# Nanobody substitutions against a HicB-like antitoxin

The target is a bacterial HicB-like antitoxin domain-containing protein.

Target sequence: MKDLSKYPFEIRPLSKKEGGGYMISFTDFSECISDGETIAEAIENGMDALQETIAALESLNMPVPEPDSGGSHSGKFIQRVPKSIHARLVMRAKQEDVSMNSLVLSILAESLGKREKV

Starting nanobody, numbered sequentially: QVQLVESGGSLVQPGGSLRLSCAASGRTFSIRAMGWFRQAPGKEREFVAAIYSRNGNTNYADSAKGRFTLSRDNTKNTVYLQMNSLKPDDTAVYYCAAMDVHGSSRLEESYDYWGQGTQVTVSS

Folding the sequences together gives this model.
């Protein structure tokens, strides 16, 4: 039985544009986030989300990250690029008849594989 | 897959009440939270209220607190938004949404499934 209290979490206030309240995230998981109207409620909802996330991983026979493992890679990020790079990505995505996301994924995967040559 | 169907949108006078319903079907066992968002003409879609499936805790936008109540039926697959003391500013298309991976209930990008929306109009 994992001790849920050993998993670190981060809390940040949500802006008015984001709907207010507080967001909690568990940094050892790729996607284990919750929120609440107060910090106390965010923690309550967060612990429930953590328990459900662990149960889901176990039911799928997937590894549960250990506390402080740094296993919270979400697979999502936002990158600002120069307008010229953005335009080239749009054009190439149309030429290859793929989504922008699919094209970017293929470029990143190829580039990371090529690092072994260097 | 999850399908969401909203109902209950109507024309109502200021001070009136409406009850919106959202019925979920499909792989509903995976739903972690259900929520309501709204979009008024010319505005961005904004959070209204959400309920977490397991613990039943609710979150409300400031504009909804004290006037709107989110609840669900015994199966937890249908959620209701009871809207009281309605004001013209509440006029919008109301969307039901659901998430199947835990995220922030207030952020629309956390939600994976969306209904088609139901129109609420508050006008004298």

All structures and binding changes here are computed predictions, not experimental observations.

## CDR2 and the flank of CDR3

If N59D were made, would you expect a stronger or weaker binder? Weaker, by prediction. In CDR2 of the starting design, our first template, Asn59 hydrogen-bonds to target Asp35 and rests against Gly36. The variant has no reliable placement, perhaps because aspartate brings negative charge beside Asp35.

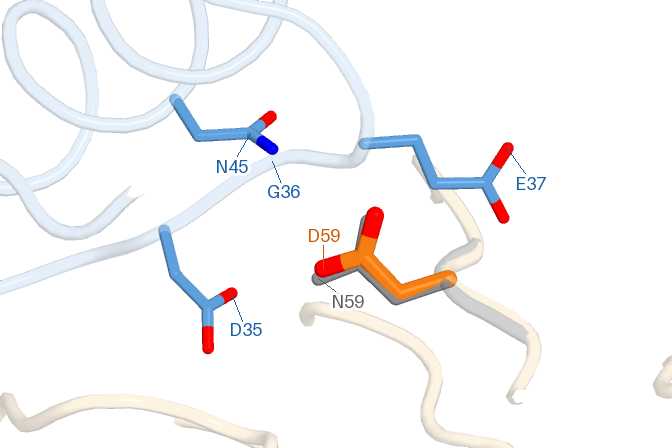
N59D overlaid on the template near target Asp35 and Gly36, with the old side chain gray, the new one orange and target residues blue. Each close-up shows one of several predicted models, with close polar atoms joined by dashes; some don't hold up in repeat predictions, and the text doesn't count them.

How would N59H change the interaction with the target? It would weaken the predicted binding. Histidine can donate a hydrogen bond, but the model finds no convincing complex. Its ring may not reproduce asparagine's geometry at target Asp35.

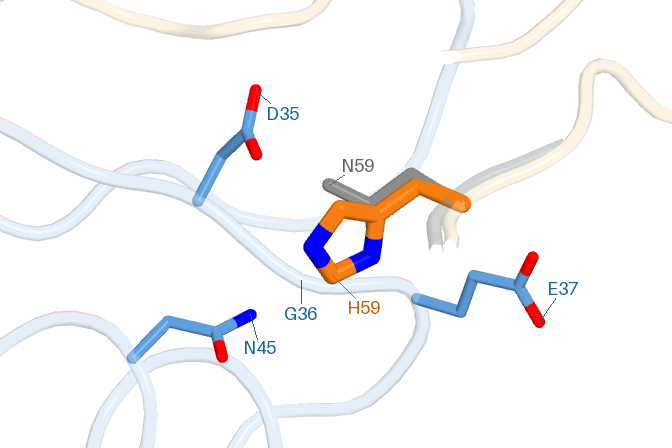
N59H overlaid on the template near target Asp35 and Gly36.

With R54K/L107F, is binding tightened or loosened? Tightened, the model suggests, and this becomes the template. In CDR2, Lys54 keeps arginine's salt bridge to target Asp48 but gives up contacts with Gln51 and Glu52 here. In CDR3, Leu107 lay against target Glu18, while Phe107 also reaches Leu14 and Met23. Binder Arg106 gains a salt bridge to Asp35. The added hydrophobic packing plausibly helps, though neither substitution is tested alone.

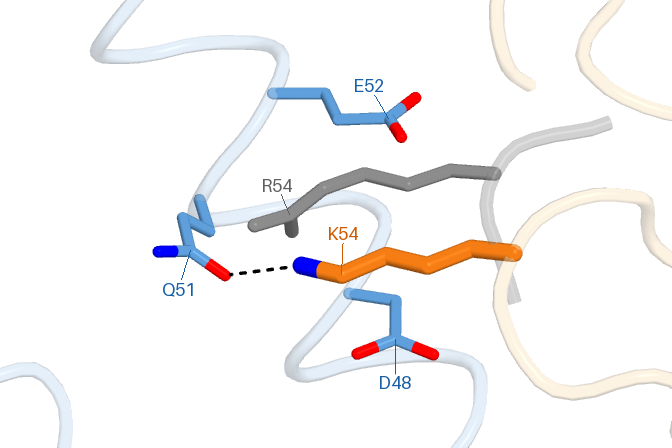
R54K beside target Asp48, Gln51 and Glu52.

## CDR3 along the target's strand

Would Y52S/R106N give a stronger or weaker binder? Much weaker, by prediction, with no dependable complex. Tyr52 in CDR2 hydrogen-bonds to target Ser34 and Asp35 and packs against Asn45. Arg106 in CDR3 forms salt bridges with Asp35 and Glu37 and hydrogen-bonds to the backbone of Gly19 and Gly20. Both replacements are shorter, and either could be responsible.

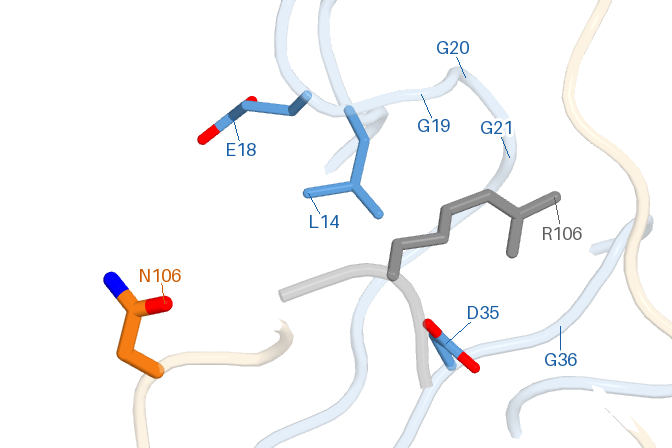
R106N overlaid on the template near target Gly19, Gly20 and Asp35.

What would R106D do to the interaction? It is predicted to weaken it greatly, leaving no trustworthy placement. A negative charge replaces the positive one that paired with target Asp35 and Glu37, so repulsion probably compounds the loss of reach.

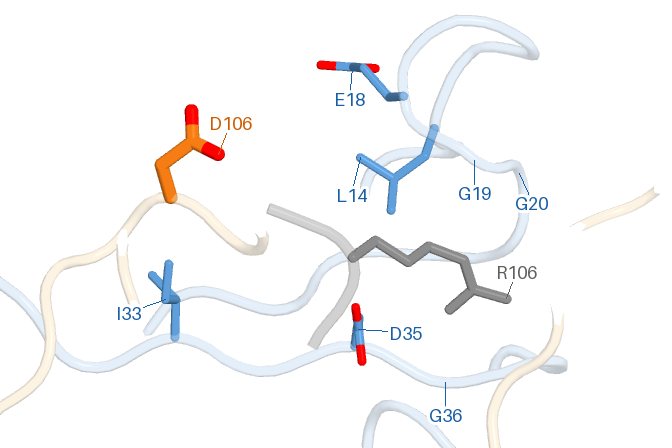
R106D overlaid on the template near target Gly19, Gly20 and Asp35.

Does G103Q tighten or loosen binding? It tightens it in the model, and the template takes it on. Gly103 only grazes target Ile33 and Ser34, whereas glutamine packs against Ile33. Binder His102 gains a hydrogen bond to Ser34, although Asn59 loses its packing on Gly36. Filling spare room beside the strand may explain the gain.

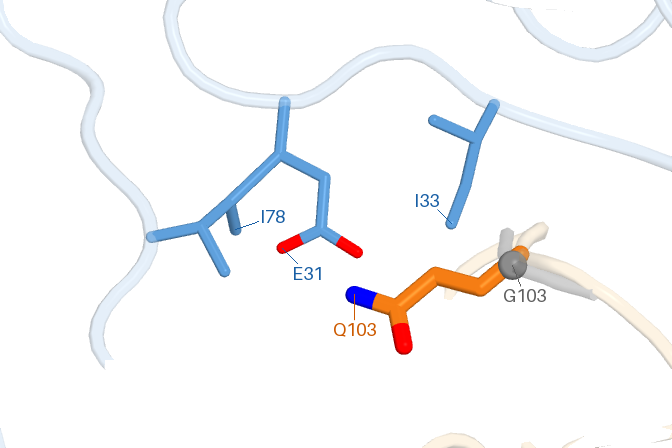
G103Q near target Glu31, Ile33 and Ile78, with the previous binder overlaid on the new pose.

If S105T were made, would the binder be stronger or weaker? Weaker, the prediction says. Threonine keeps both of serine's hydrogen bonds to target Asp35, from backbone and side chain, but neighboring Arg106 stops packing against that residue. The extra methyl may crowd a snug site.

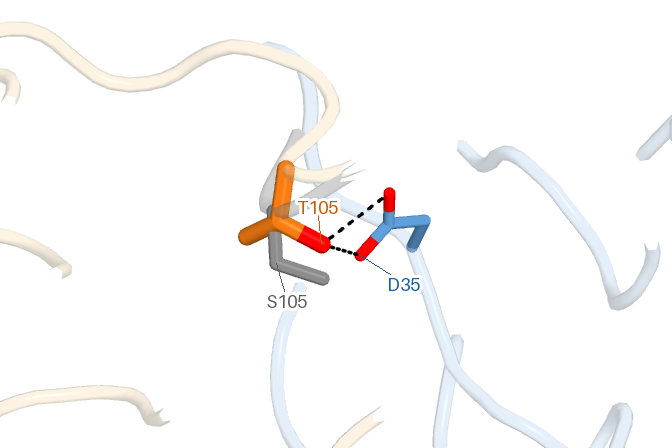
S105T beside target Asp35.

How would R106T affect the interaction? It would sharply weaken modelled binding, with no credible complex. Threonine is neutral, so repulsion seems unnecessary for a loss here. It lacks arginine's charge and probably cannot span the target's Gly19–Gly20 loop and acidic residues.

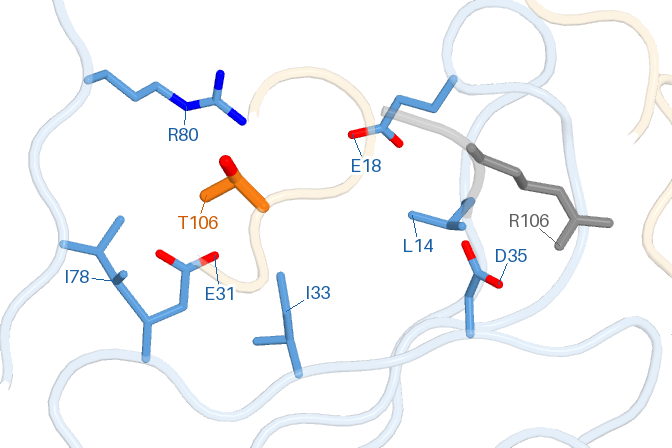
R106T overlaid on the template near target Leu14, Glu18 and Asp35.

## CDR2 between strand and helix

With N59Y/D112N, is binding tightened or loosened? Loosened, according to the model. Asn59 hydrogen-bonds to target Asp35 and the Glu37 backbone. Tyrosine instead packs on Gly36 and Glu37 and bonds to Asn45. Binder His102 and Gln103 gain contacts, but Lys54, Asn55 and Asn57 each lose a hydrogen bond to the target helix. Position 112 in CDR3 makes no lasting contact either way, so tyrosine is the likelier cause, though it is not isolated.

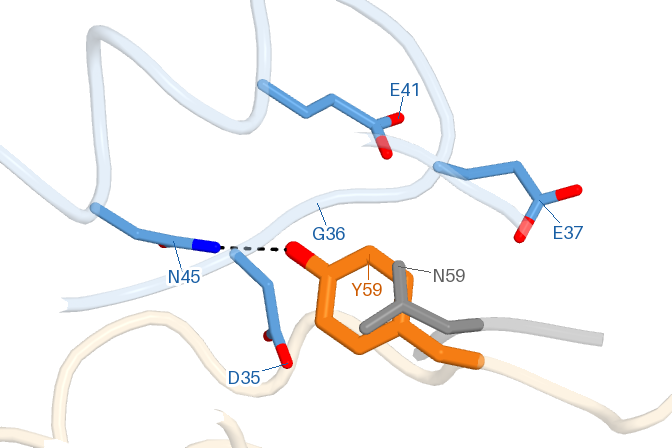
N59Y among target Asp35, Gly36, Glu37 and Asn45.

Would you call the N57D variant stronger or weaker? Far weaker, as computed. Asn57 hydrogen-bonds to target Glu44 and Asn45, while aspartate merely rests against Asn45 and sits close to the like-charged Glu41. The binder's Asn59–Asp35 hydrogen bond and Arg106–Glu37 salt bridge also disappear, suggesting that repulsion unsettles the wider interface.

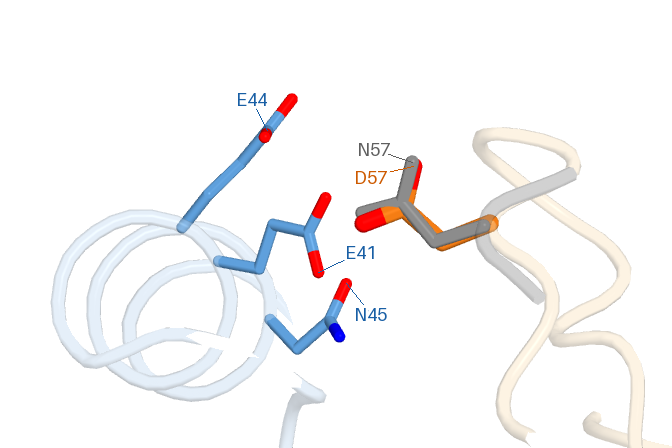
N57D beside target Glu41, Glu44 and Asn45.

How would Y52W/S105N change the interaction? The model expects it to weaken greatly and cannot place the binder with confidence. Tyr52 and Ser105 both hydrogen-bond to target Asp35, and each hydroxyl is exchanged for a bulkier group. Their separate effects cannot be told apart.

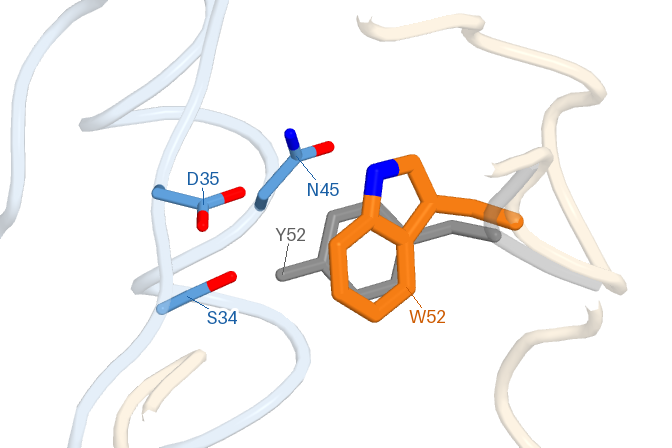
Y52W overlaid on the template near target Ser34, Asp35 and Asn45.

Is binding tightened or loosened by Y52L? Greatly loosened, by prediction, and no reliable complex emerges. Leucine offers hydrophobic bulk but cannot replace tyrosine's hydrogen bonds to target Ser34 and Asp35.

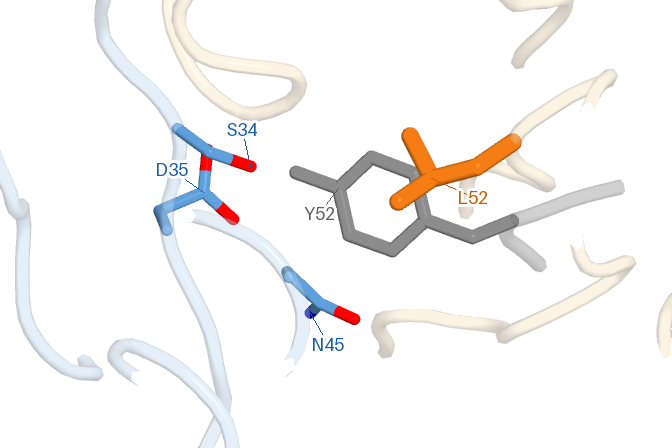
Y52L beside target Ser34, Asp35 and Asn45.

Would Y52G make the binder stronger or weaker? Much weaker in the model, again without a convincing placement. Glycine removes the side-chain hydrogen bonds and the packing against target Asn45. Taken together, the variants suggest that this site needs a hydroxyl held at tyrosine's reach.

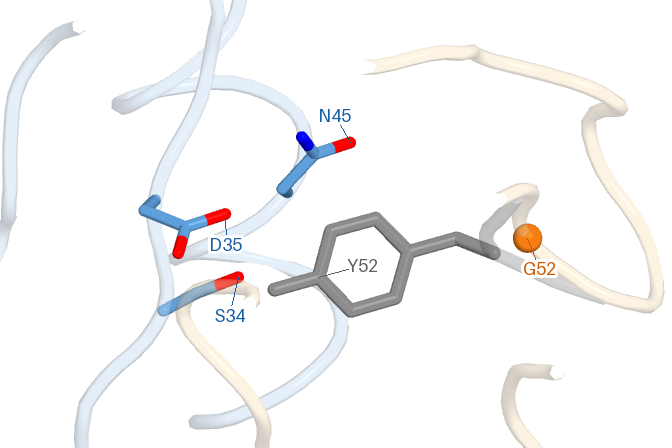
Y52G overlaid on the template near target Ser34, Asp35 and Asn45.

## Both loops, around Asp35 and the helix

How would S105I alter the interaction? It would weaken predicted binding severely, leaving the pose uncertain. Isoleucine loses the hydroxyl that bonds to target Asp35 and adds branched bulk, which fits the idea of a tight, polar site.

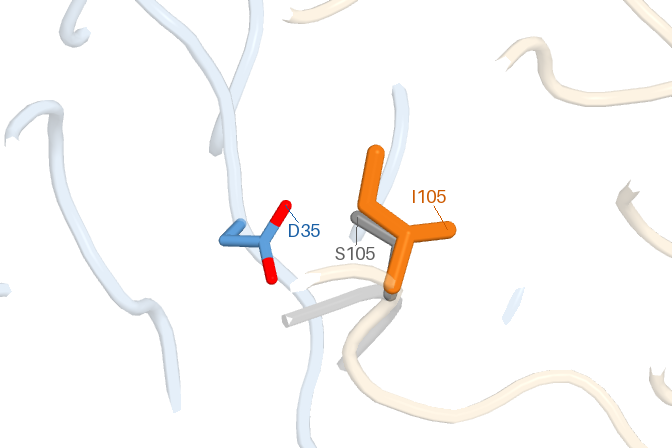
S105I beside target Asp35.

With N55Y, is binding tightened or loosened? Loosened, the computation indicates. Asn55 in CDR2 hydrogen-bonds to target Asn45 and Asp48, whereas tyrosine only packs against Glu44. Binder His102 gains packing on Asp48 and Gln103 loses it on Ile33. Ring contact seems a poor exchange for two hydrogen bonds on this polar helix.

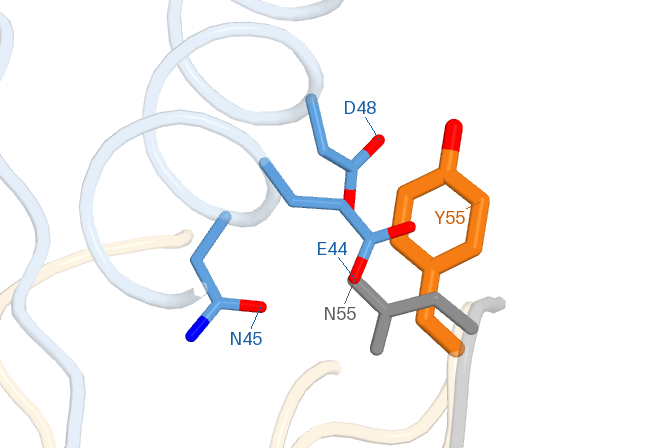
N55Y beside target Glu44, Asn45 and Asp48.

If S104A were made, would you expect a stronger or weaker binder? Stronger, by prediction, and it joins the template. Ser104 in CDR3 hydrogen-bonds to target Asp35, while alanine packs against Ile33, Ser34 and Asp35. Binder His102 and Asn59 gain contacts, though Gln103 and Arg106 lose some packing. Asp35 has several other partners, so a close-fitting methyl may be worth more than another hydroxyl.

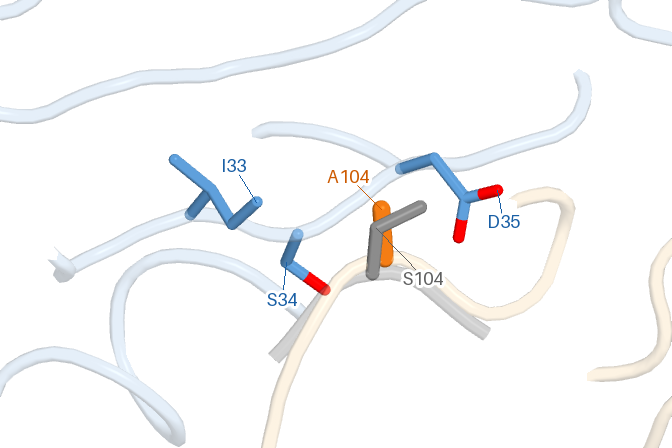
S104A against target Ile33, Ser34 and Asp35.

What would N59D/F107Y do to the interaction? It is expected to weaken it greatly, with no dependable pose. Aspartate again faces target Asp35, and tyrosine adds a hydroxyl to the ring that packs on Leu14 and Met23. N59D was already unfavorable on an earlier template, so the effect of F107Y remains unclear.

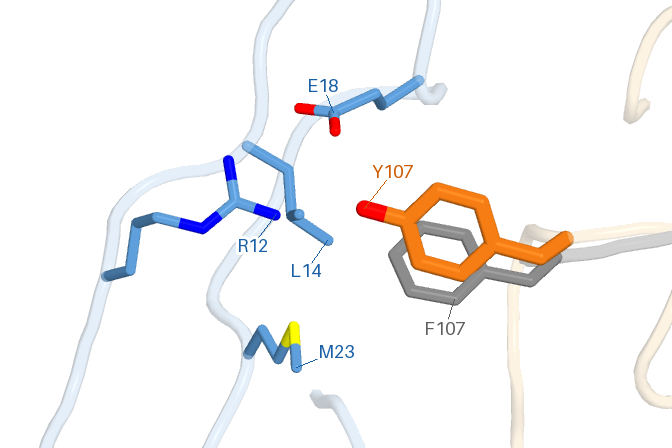
F107Y overlaid on the template near target Leu14 and Met23.

Does R106Y tighten or loosen binding? It loosens it in the model, so the template stays. Tyrosine keeps the backbone hydrogen bond to target Asp35 and packs on Leu14, Gly19, Gly20 and Asp35, but lacks arginine's salt bridges and hydrogen bonds to the glycines. Binder Lys65 also loses its salt bridge to Glu37, despite new framework contacts nearby. A large side chain apparently replaces some of arginine's reach, but not its charge.

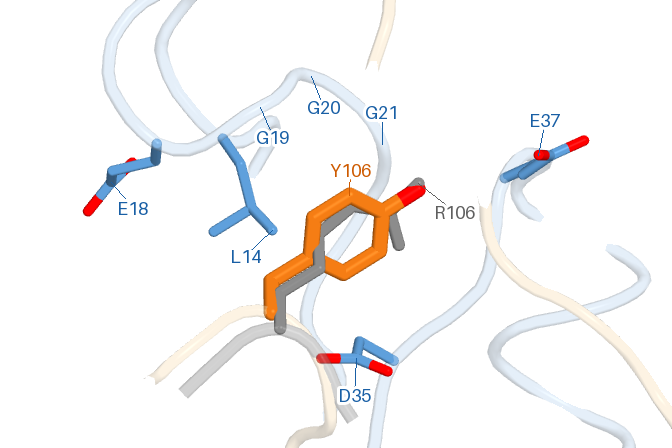
R106Y among target Leu14, Gly19, Gly20, Asp35 and Glu37.

## The whole interface

The best design carries R54K/G103Q/S104A/L107F. It is predicted to bind far better than the starting nanobody, with moderate confidence in the modelled interface.

Its sequence: QVQLVESGGSLVQPGGSLRLSCAASGRTFSIRAMGWFRQAPGKEREFVAAIYSKNGNTNYADSAKGRFTLSRDNTKNTVYLQMNSLKPDDTAVYYCAAMDVHQASRFEESYDYWGQGTQVTVSS

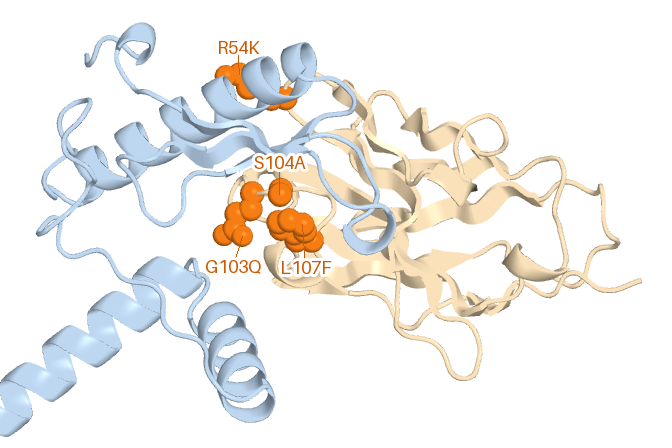
The final complex, with the target pale blue, the binder pale orange and side chains that differ from the start as orange spheres.

The predictions favor a binder that surrounds target Asp35 with well-placed hydrogen-bond donors: tyrosine at binder position 52, asparagine at 59, serine at 105 and arginine at 106, which also reaches Glu37 and the glycine loop. Along the acidic helix, they favor neutral amides at 55 and 57 and a positive charge at 54. Binder Arg32 and Lys65, never varied, add salt bridges to target Glu52 and Glu37.

Packing appears useful beside this polar core: alanine at 104 against the strand and, less certainly, phenylalanine at 107 against target Leu14 and Met23. Glutamine is favored over glycine at 103, though its Ile33 contact does not persist in the final model. The predictions argue against negative charge at 57, 59 or 106, extra bulk at 55, 59 or 105, and replacing Tyr52 or Arg106.